# Minibinder mutations against N-acetylglucosamine-induced protein 1

The target is N-acetylglucosamine-induced protein 1 from Helotiales incertae sedis.

Target sequence: MAAAPFHLTETDRATLSMTDEEFVPYTWKDLKAAIAKNDLSILPRSPSNLRRYIDWSQEIISNKSSTATFLLQSRLLWVDPESSQPPDRQIRPNNPEPFADESDYKIIYNDWPYGLTVDITHVVVWMKTRLAVNEQGELTPESKARVEEFVDRTFTQRMRIEGASDDSVMYFKNIPKLQSVGTVEHFHVLLRGAKKGLLDEWTQCDVPMYLR

Starting binder sequence: MTREDAERVSRKLREEAQLDEEEVEEFLRRLREAEAASDAPRIPVYFLGRNYVYYDGDIYAFGNY

Every structure and every effect on binding described here is a computed prediction, not a measurement.

## Strand 3 and the neighbouring sheet

Design 1 changes the starting binder from E to Q at position 16 and F to A at position 62. E16, in helix 1, grazes target G182, while F62, on strand 3, sits among target F6, Y53, W56, S57, I60 and I61. The mutations severely compromise predicted affinity, so the start remains the incumbent. No reliable pose emerges. Removing a large ring from a mostly hydrophobic pocket is the likelier cause, though the two mutations are not separated.

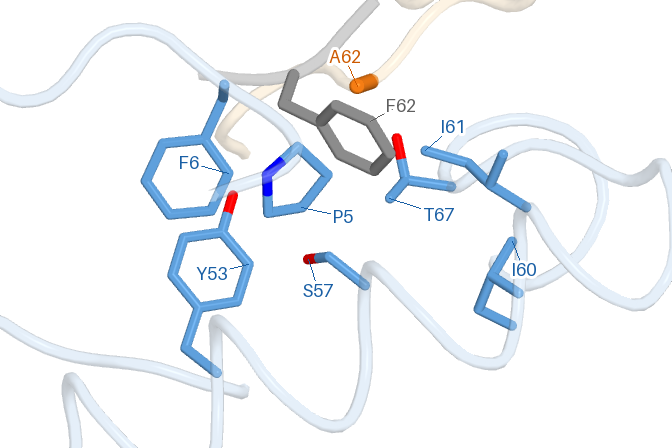
F to A at position 62, with the old side chain gray, the new one orange and target residues, including F6, Y53 and I61, blue. The close-ups each come from a single predicted structure, whose polar contacts are dashed; only those that persist from model to model count as bonds in the text.

Design 2 makes L to E at position 48, a loop residue skimming target L178, and V to I at position 53, which rests on target P5, F6 and I61 from strand 2. Predicted binding seems level with the incumbent, which stays. I53 keeps target F6 and I61, and E48 remains peripheral. Position 53 apparently has room for a slightly larger hydrophobic group.

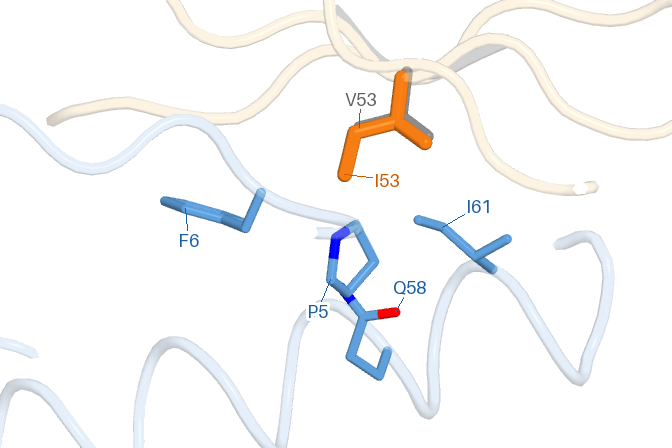
V to I at position 53, beside target P5, F6 and I61.

Design 3 makes F to M at position 62, the pocket residue, and N to Q at position 64, a loop residue hydrogen bonded to target R45. The pair greatly weakens modelled binding and leaves no dependable pose. Flexible methionine may fill the pocket less well than a flat ring, or the longer amide may be misplaced.

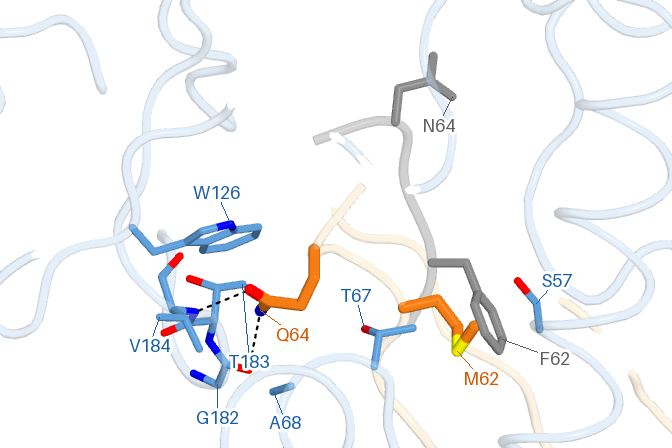
F to M at position 62 and N to Q at position 64, with target S57, T67 and W126.

Design 4 combines Y to L at position 52, a strand 2 residue without steady target contact, and F to N at position 62, in the pocket. There is reason to expect much weaker binding. The binder cannot be placed with confidence. Small, flexible and polar replacements for F62 now all accompany large losses, suggesting that the ring matters, although each comes with a second mutation.

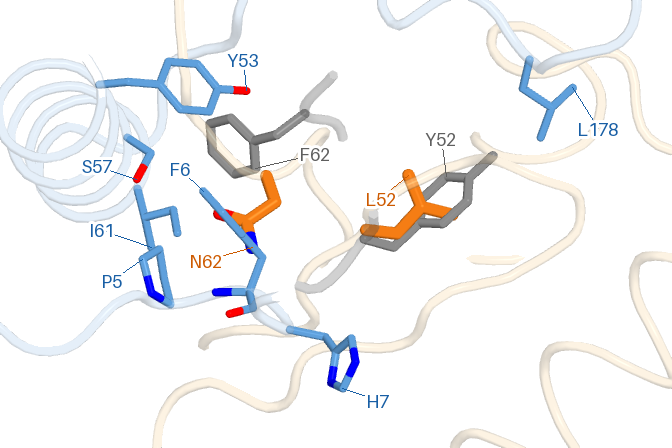
F to N at position 62 and Y to L at position 52, laid onto the earlier pose near target F6, Y53 and L178.

Design 5 makes P to M at position 44, which lies against target F6 from strand 1, and G to A at position 49, a loop residue with no lasting target contact. The likely effect is weaker predicted binding. No trustworthy pose is available to explain it. Proline and glycine both have unusual backbone preferences, so either mutation could distort the sheet.

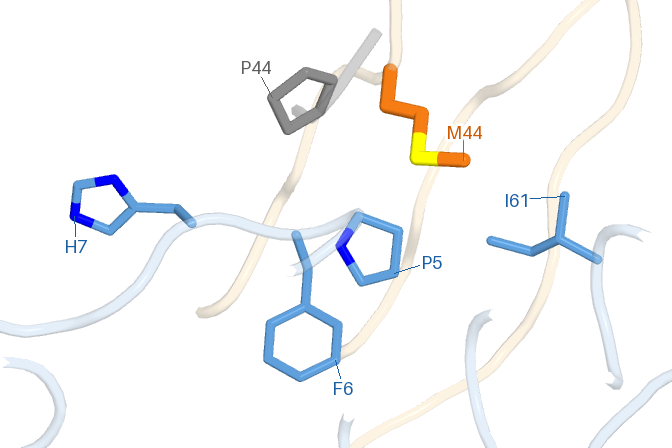
P to M at position 44, laid onto the earlier pose beside target P5, F6 and H7.

## Loop position 42 and the strand contacts

Design 6 makes R to K at both positions 42 and 50. R42, in a loop, brushes target P5 and Q58, and R50, on strand 2, leans on target L178 and Q179. The variant outperforms the incumbent in predicted binding and replaces it. K42 hydrogen bonds to target Q58 and lies against I61, while K50 contacts target Q179 and bonds to its backbone. Lysine's slimmer tip may fit better against the target helix, but neither mutation is tested alone.

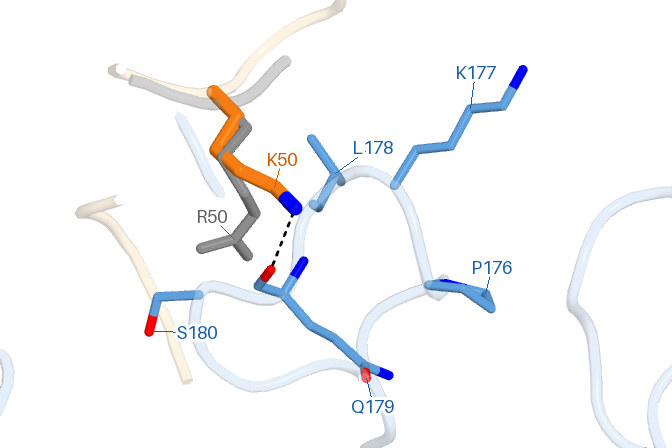
R to K at position 50, with target L178, Q179 and S180.

Design 7 makes K to E at position 42, which engages target Q58 and I61, and A to E at position 61, whose strand 3 backbone bonds to target T67. The mutations compromise predicted affinity. E42 touches only target P5, E61 keeps the backbone bond, and binder F62 loses target Y53. Shorter, negatively charged glutamate seems unable to reproduce lysine's contacts.

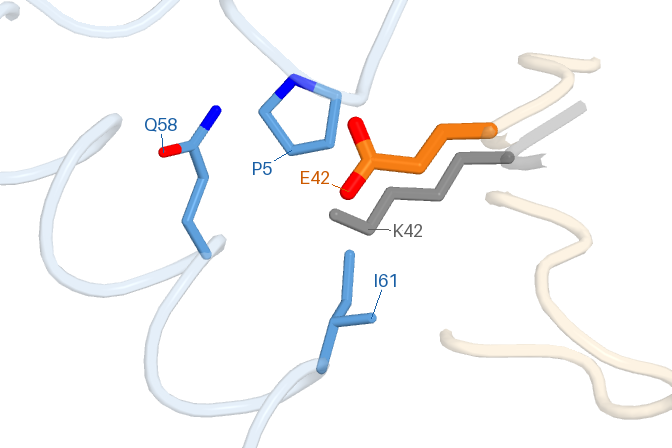
K to E at position 42, near target P5, Q58 and I61.

Design 8 makes Y to F at position 46, on strand 1 against target H7, and Y to T at position 60, on strand 3 against target I61 and K64. Computed binding seems far weaker than for the incumbent, and the pose is unresolved. Position 46 loses only a hydroxyl, so the missing ring at position 60 is the stronger suspect.

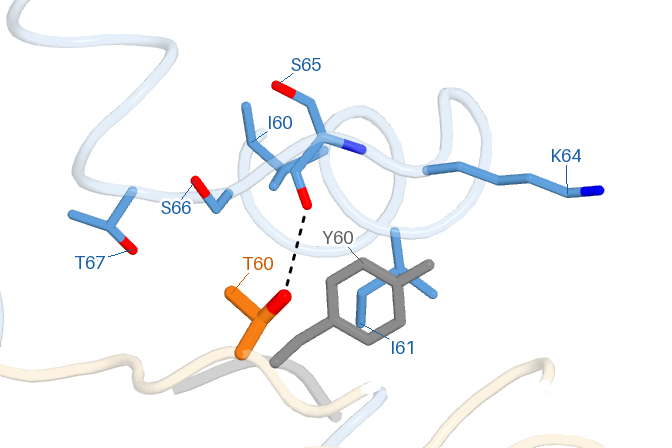
Y to T at position 60, with target I61, K64 and S65.

Design 9 makes E to I at position 16, which in the incumbent touches target T183, and A to Q at position 61, the backbone partner of target T67. Together they sharply weaken predicted binding. No reliable pose shows why. Both larger residues tried at position 61 accompany losses, so space there may be limited.

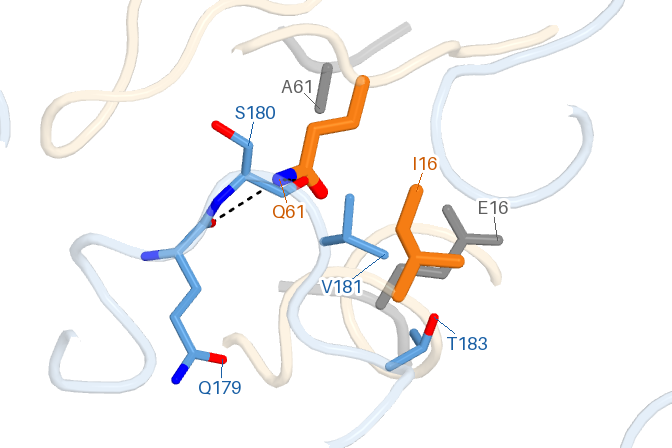
A to Q at position 61 and E to I at position 16, with target S180, V181 and T183.

Design 10 makes N to L at position 51 and N to P at position 64. N51, on strand 2, touches target F6 and bonds to the backbone of H7, while N64 uses its own backbone to bond to target S180. Binding is expected to be much weaker, and the model settles on no clear pose. Leucine has no hydrogen bonding side chain and proline has no backbone NH, so either could remove a polar anchor.

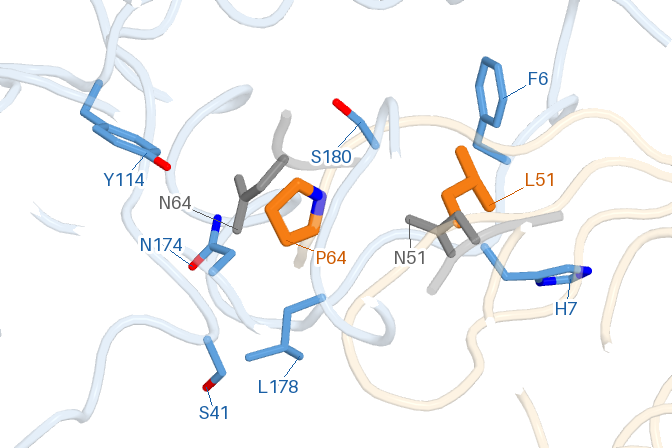
N to P at position 64 and N to L at position 51, with target F6, H7 and S180.

## Around target P176 to G182

Design 11 makes Q to Y at position 18, a loop residue grazing target P176 and G182, and K to R at position 50, which contacts target Q179. The likely effect is stronger predicted binding, and this becomes the incumbent. Y18 rests on target P176 and G182 and bonds to the G182 backbone. R50 bonds to the backbones of target K177 and Q179 and touches L178. Aromatic rings sit well on proline, and arginine can reach several carbonyls, so both may contribute.

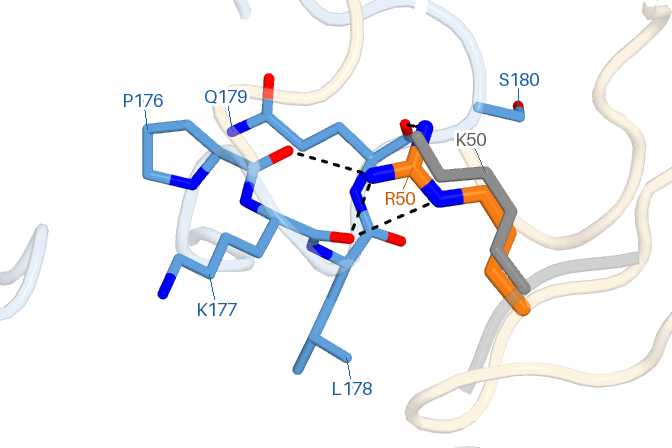
K to R at position 50, beside target K177, L178 and Q179.

Design 12 makes K to R at position 42, against target Q58 and I61, and L to M at position 48, at the edge of target L178. The variant underperforms the incumbent in modelled binding. R42 bonds to target Q58 and S62 and keeps I61, while M48 stays marginal. These contacts do not explain the loss.

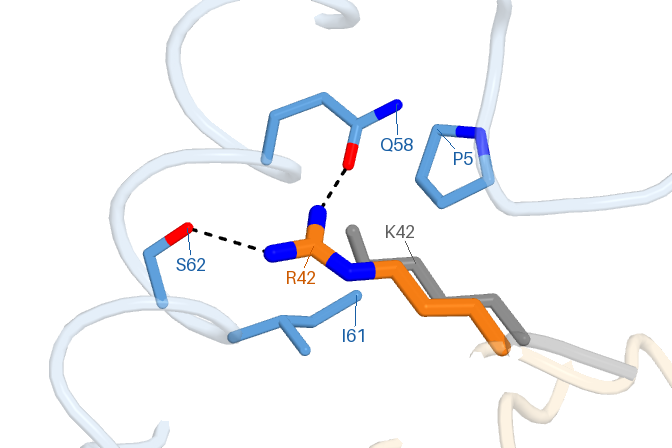
K to R at position 42, with target Q58, I61 and S62.

Design 13 makes L to K at position 48, near target L178, and A to G at position 61, backbone bonded to target T67. The mutations heavily compromise predicted affinity. K48 has no steady partner and G61 only skims target T67. Binder F62 and Y65 lose target Y53 and V181, respectively. Glycine may loosen strand 3, which would make alanine a useful balance of small size and backbone restraint.

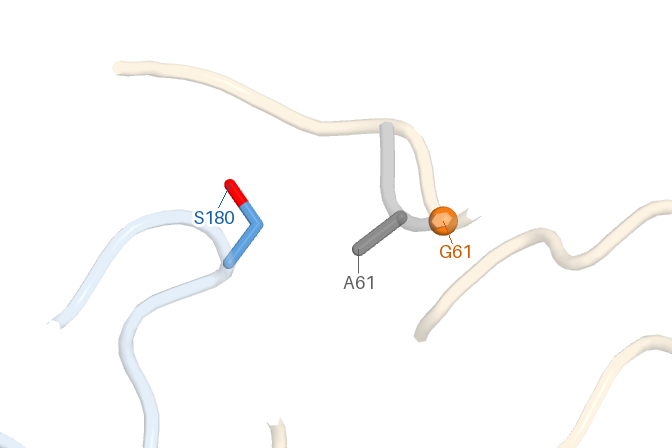
A to G at position 61, next to target S180.

Design 14 makes A to L at position 17, in helix 1 and lightly touching target P176 and K177, and A to E at position 40, a loop residue without steady contact. Predicted binding seems stronger than for the incumbent, so both are carried forward. L17 only brushes target P176, K177 and Q179, and E40 finds no stable partner. Elsewhere, binder K42 gains a bond to target S62, and binder R50 and D56 settle against target K177 and K64, respectively. Some contacts go, including the backbone bond to target T67. The benefit may be an indirect shift in seating.

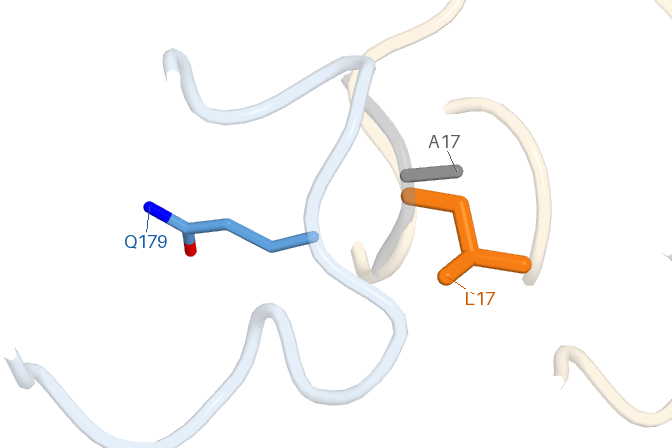
A to L at position 17, near target Q179.

Design 15 makes L to G at position 17, bordering target P176, K177 and Q179, and Y to F at position 54, on strand 2 with no steady contact. The pair greatly weakens computed binding. Neither new residue holds the target, and binder Y18 loses target R130, P176 and G182. Glycine may fray the end of helix 1 and dislodge the adjacent tyrosine.

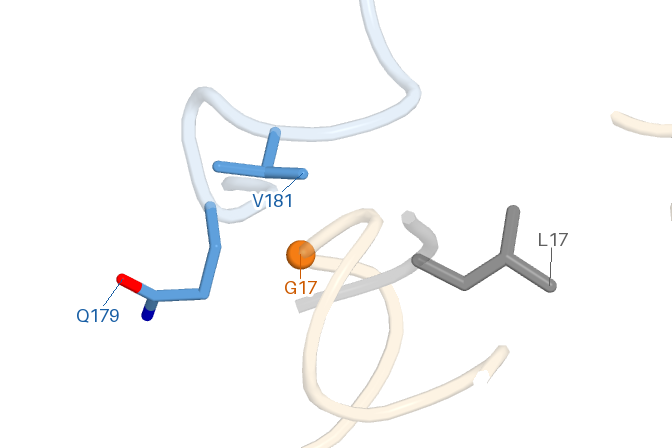
L to G at position 17, with the old binder laid onto the new pose near target Q179 and V181.

## The side facing target F6, H7 and Q58

Design 16 makes P to N at position 44 and N to V at position 51. Both old residues touch target F6, and N51 also bonds to the target H7 backbone. There is reason to expect much weaker binding. Both new residues still reach target F6, but the H7 bond disappears and binder K42 loses target I61 and S62. As in design 10, a hydrophobic residue seems a poor substitute for the N51 amide, though losing proline may also matter.

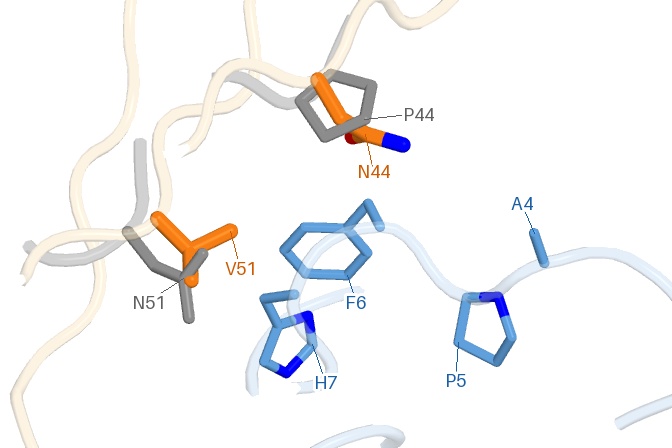
P to N at position 44 and N to V at position 51, with target P5, F6 and H7.

Design 17 makes K to R at position 42, which contacts target Q58, I61 and S62, and N to Y at position 51, the partner of target F6 and H7. The likely effect is far weaker predicted binding. R42 keeps the same neighbours. Y51 spreads over target F6, H7 and T9 and bonds to D12, but gives up the H7 backbone bond, while binder N64 loses its bonds to target N110 and W112. The bulky ring may shift the binder at a cost its new contacts cannot repay.

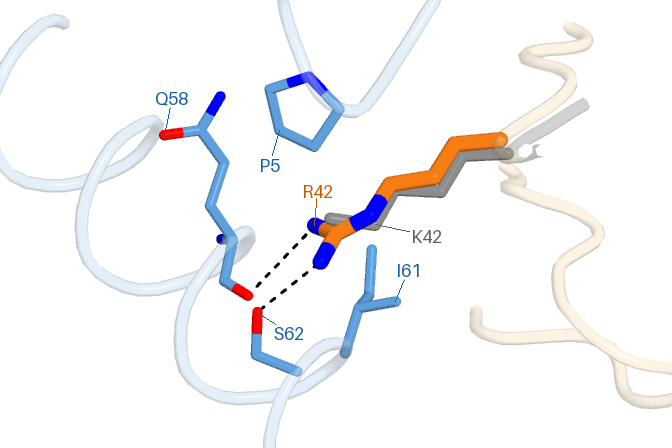
K to R at position 42, facing target Q58, I61 and S62.

Design 18 makes L to V at position 17, beside target P176, K177 and Q179, and K to N at position 42, which engages target Q58, I61 and S62. Modelled binding falls far below that of the incumbent. V17 stays peripheral, N42 merely grazes target P5 and I61, and binder Y18 and R50 lose some contacts. Asparagine is probably too short to make lysine's hydrogen bonds.

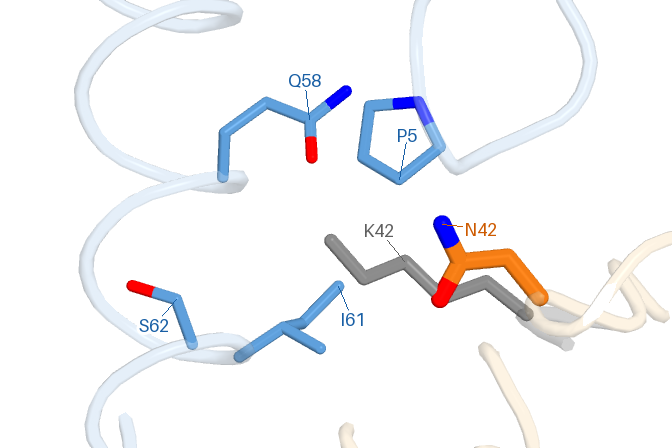
K to N at position 42, with target P5, Q58, I61 and S62.

## The whole interface

Design 14 is the best overall, with a confidently modelled interface and far better predicted binding than the start. It carries A to L at position 17, Q to Y at position 18, A to E at position 40 and R to K at position 42.

Final binder sequence: MTREDAERVSRKLREELYLDEEEVEEFLRRLREAEAASDEPKIPVYFLGRNYVYYDGDIYAFGNY

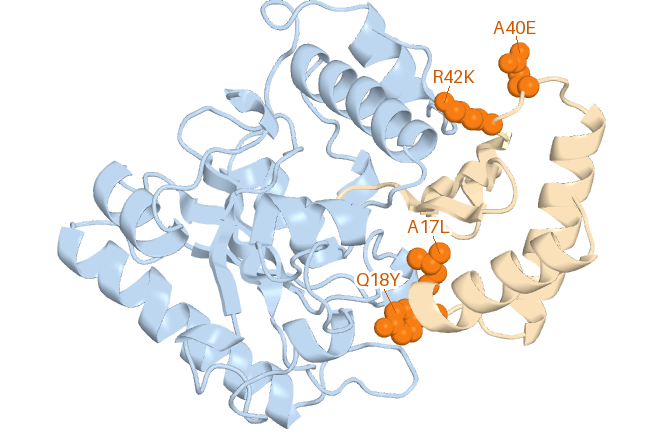
The final complex, with the target pale blue, the binder pale orange and side chains that differ from the start as orange spheres.

Because mutations come in pairs, preferences at single positions are inferences. The predictions favor a hydrophobic sheet face over target F6 and I61, built from binder P44, valine or isoleucine at 53, and rings at 60 and 62, with F62 also reaching target Y53 and W56. Around it they favor lysine at 42 for target Q58 and S62, and asparagine at 51 for the target H7 backbone. Along target P176 to G182 they favor tyrosine at 18, leucine beside it and a long basic residue at 50. Binder N64 and Y65 add hydrogen bonds and packing around target N110.

The predictions argue against removing the rings at 60 and 62, replacing K42 even with arginine, trading the N51 amide for a hydrophobic or aromatic group, enlarging A61, or placing glycine at 17 or 61.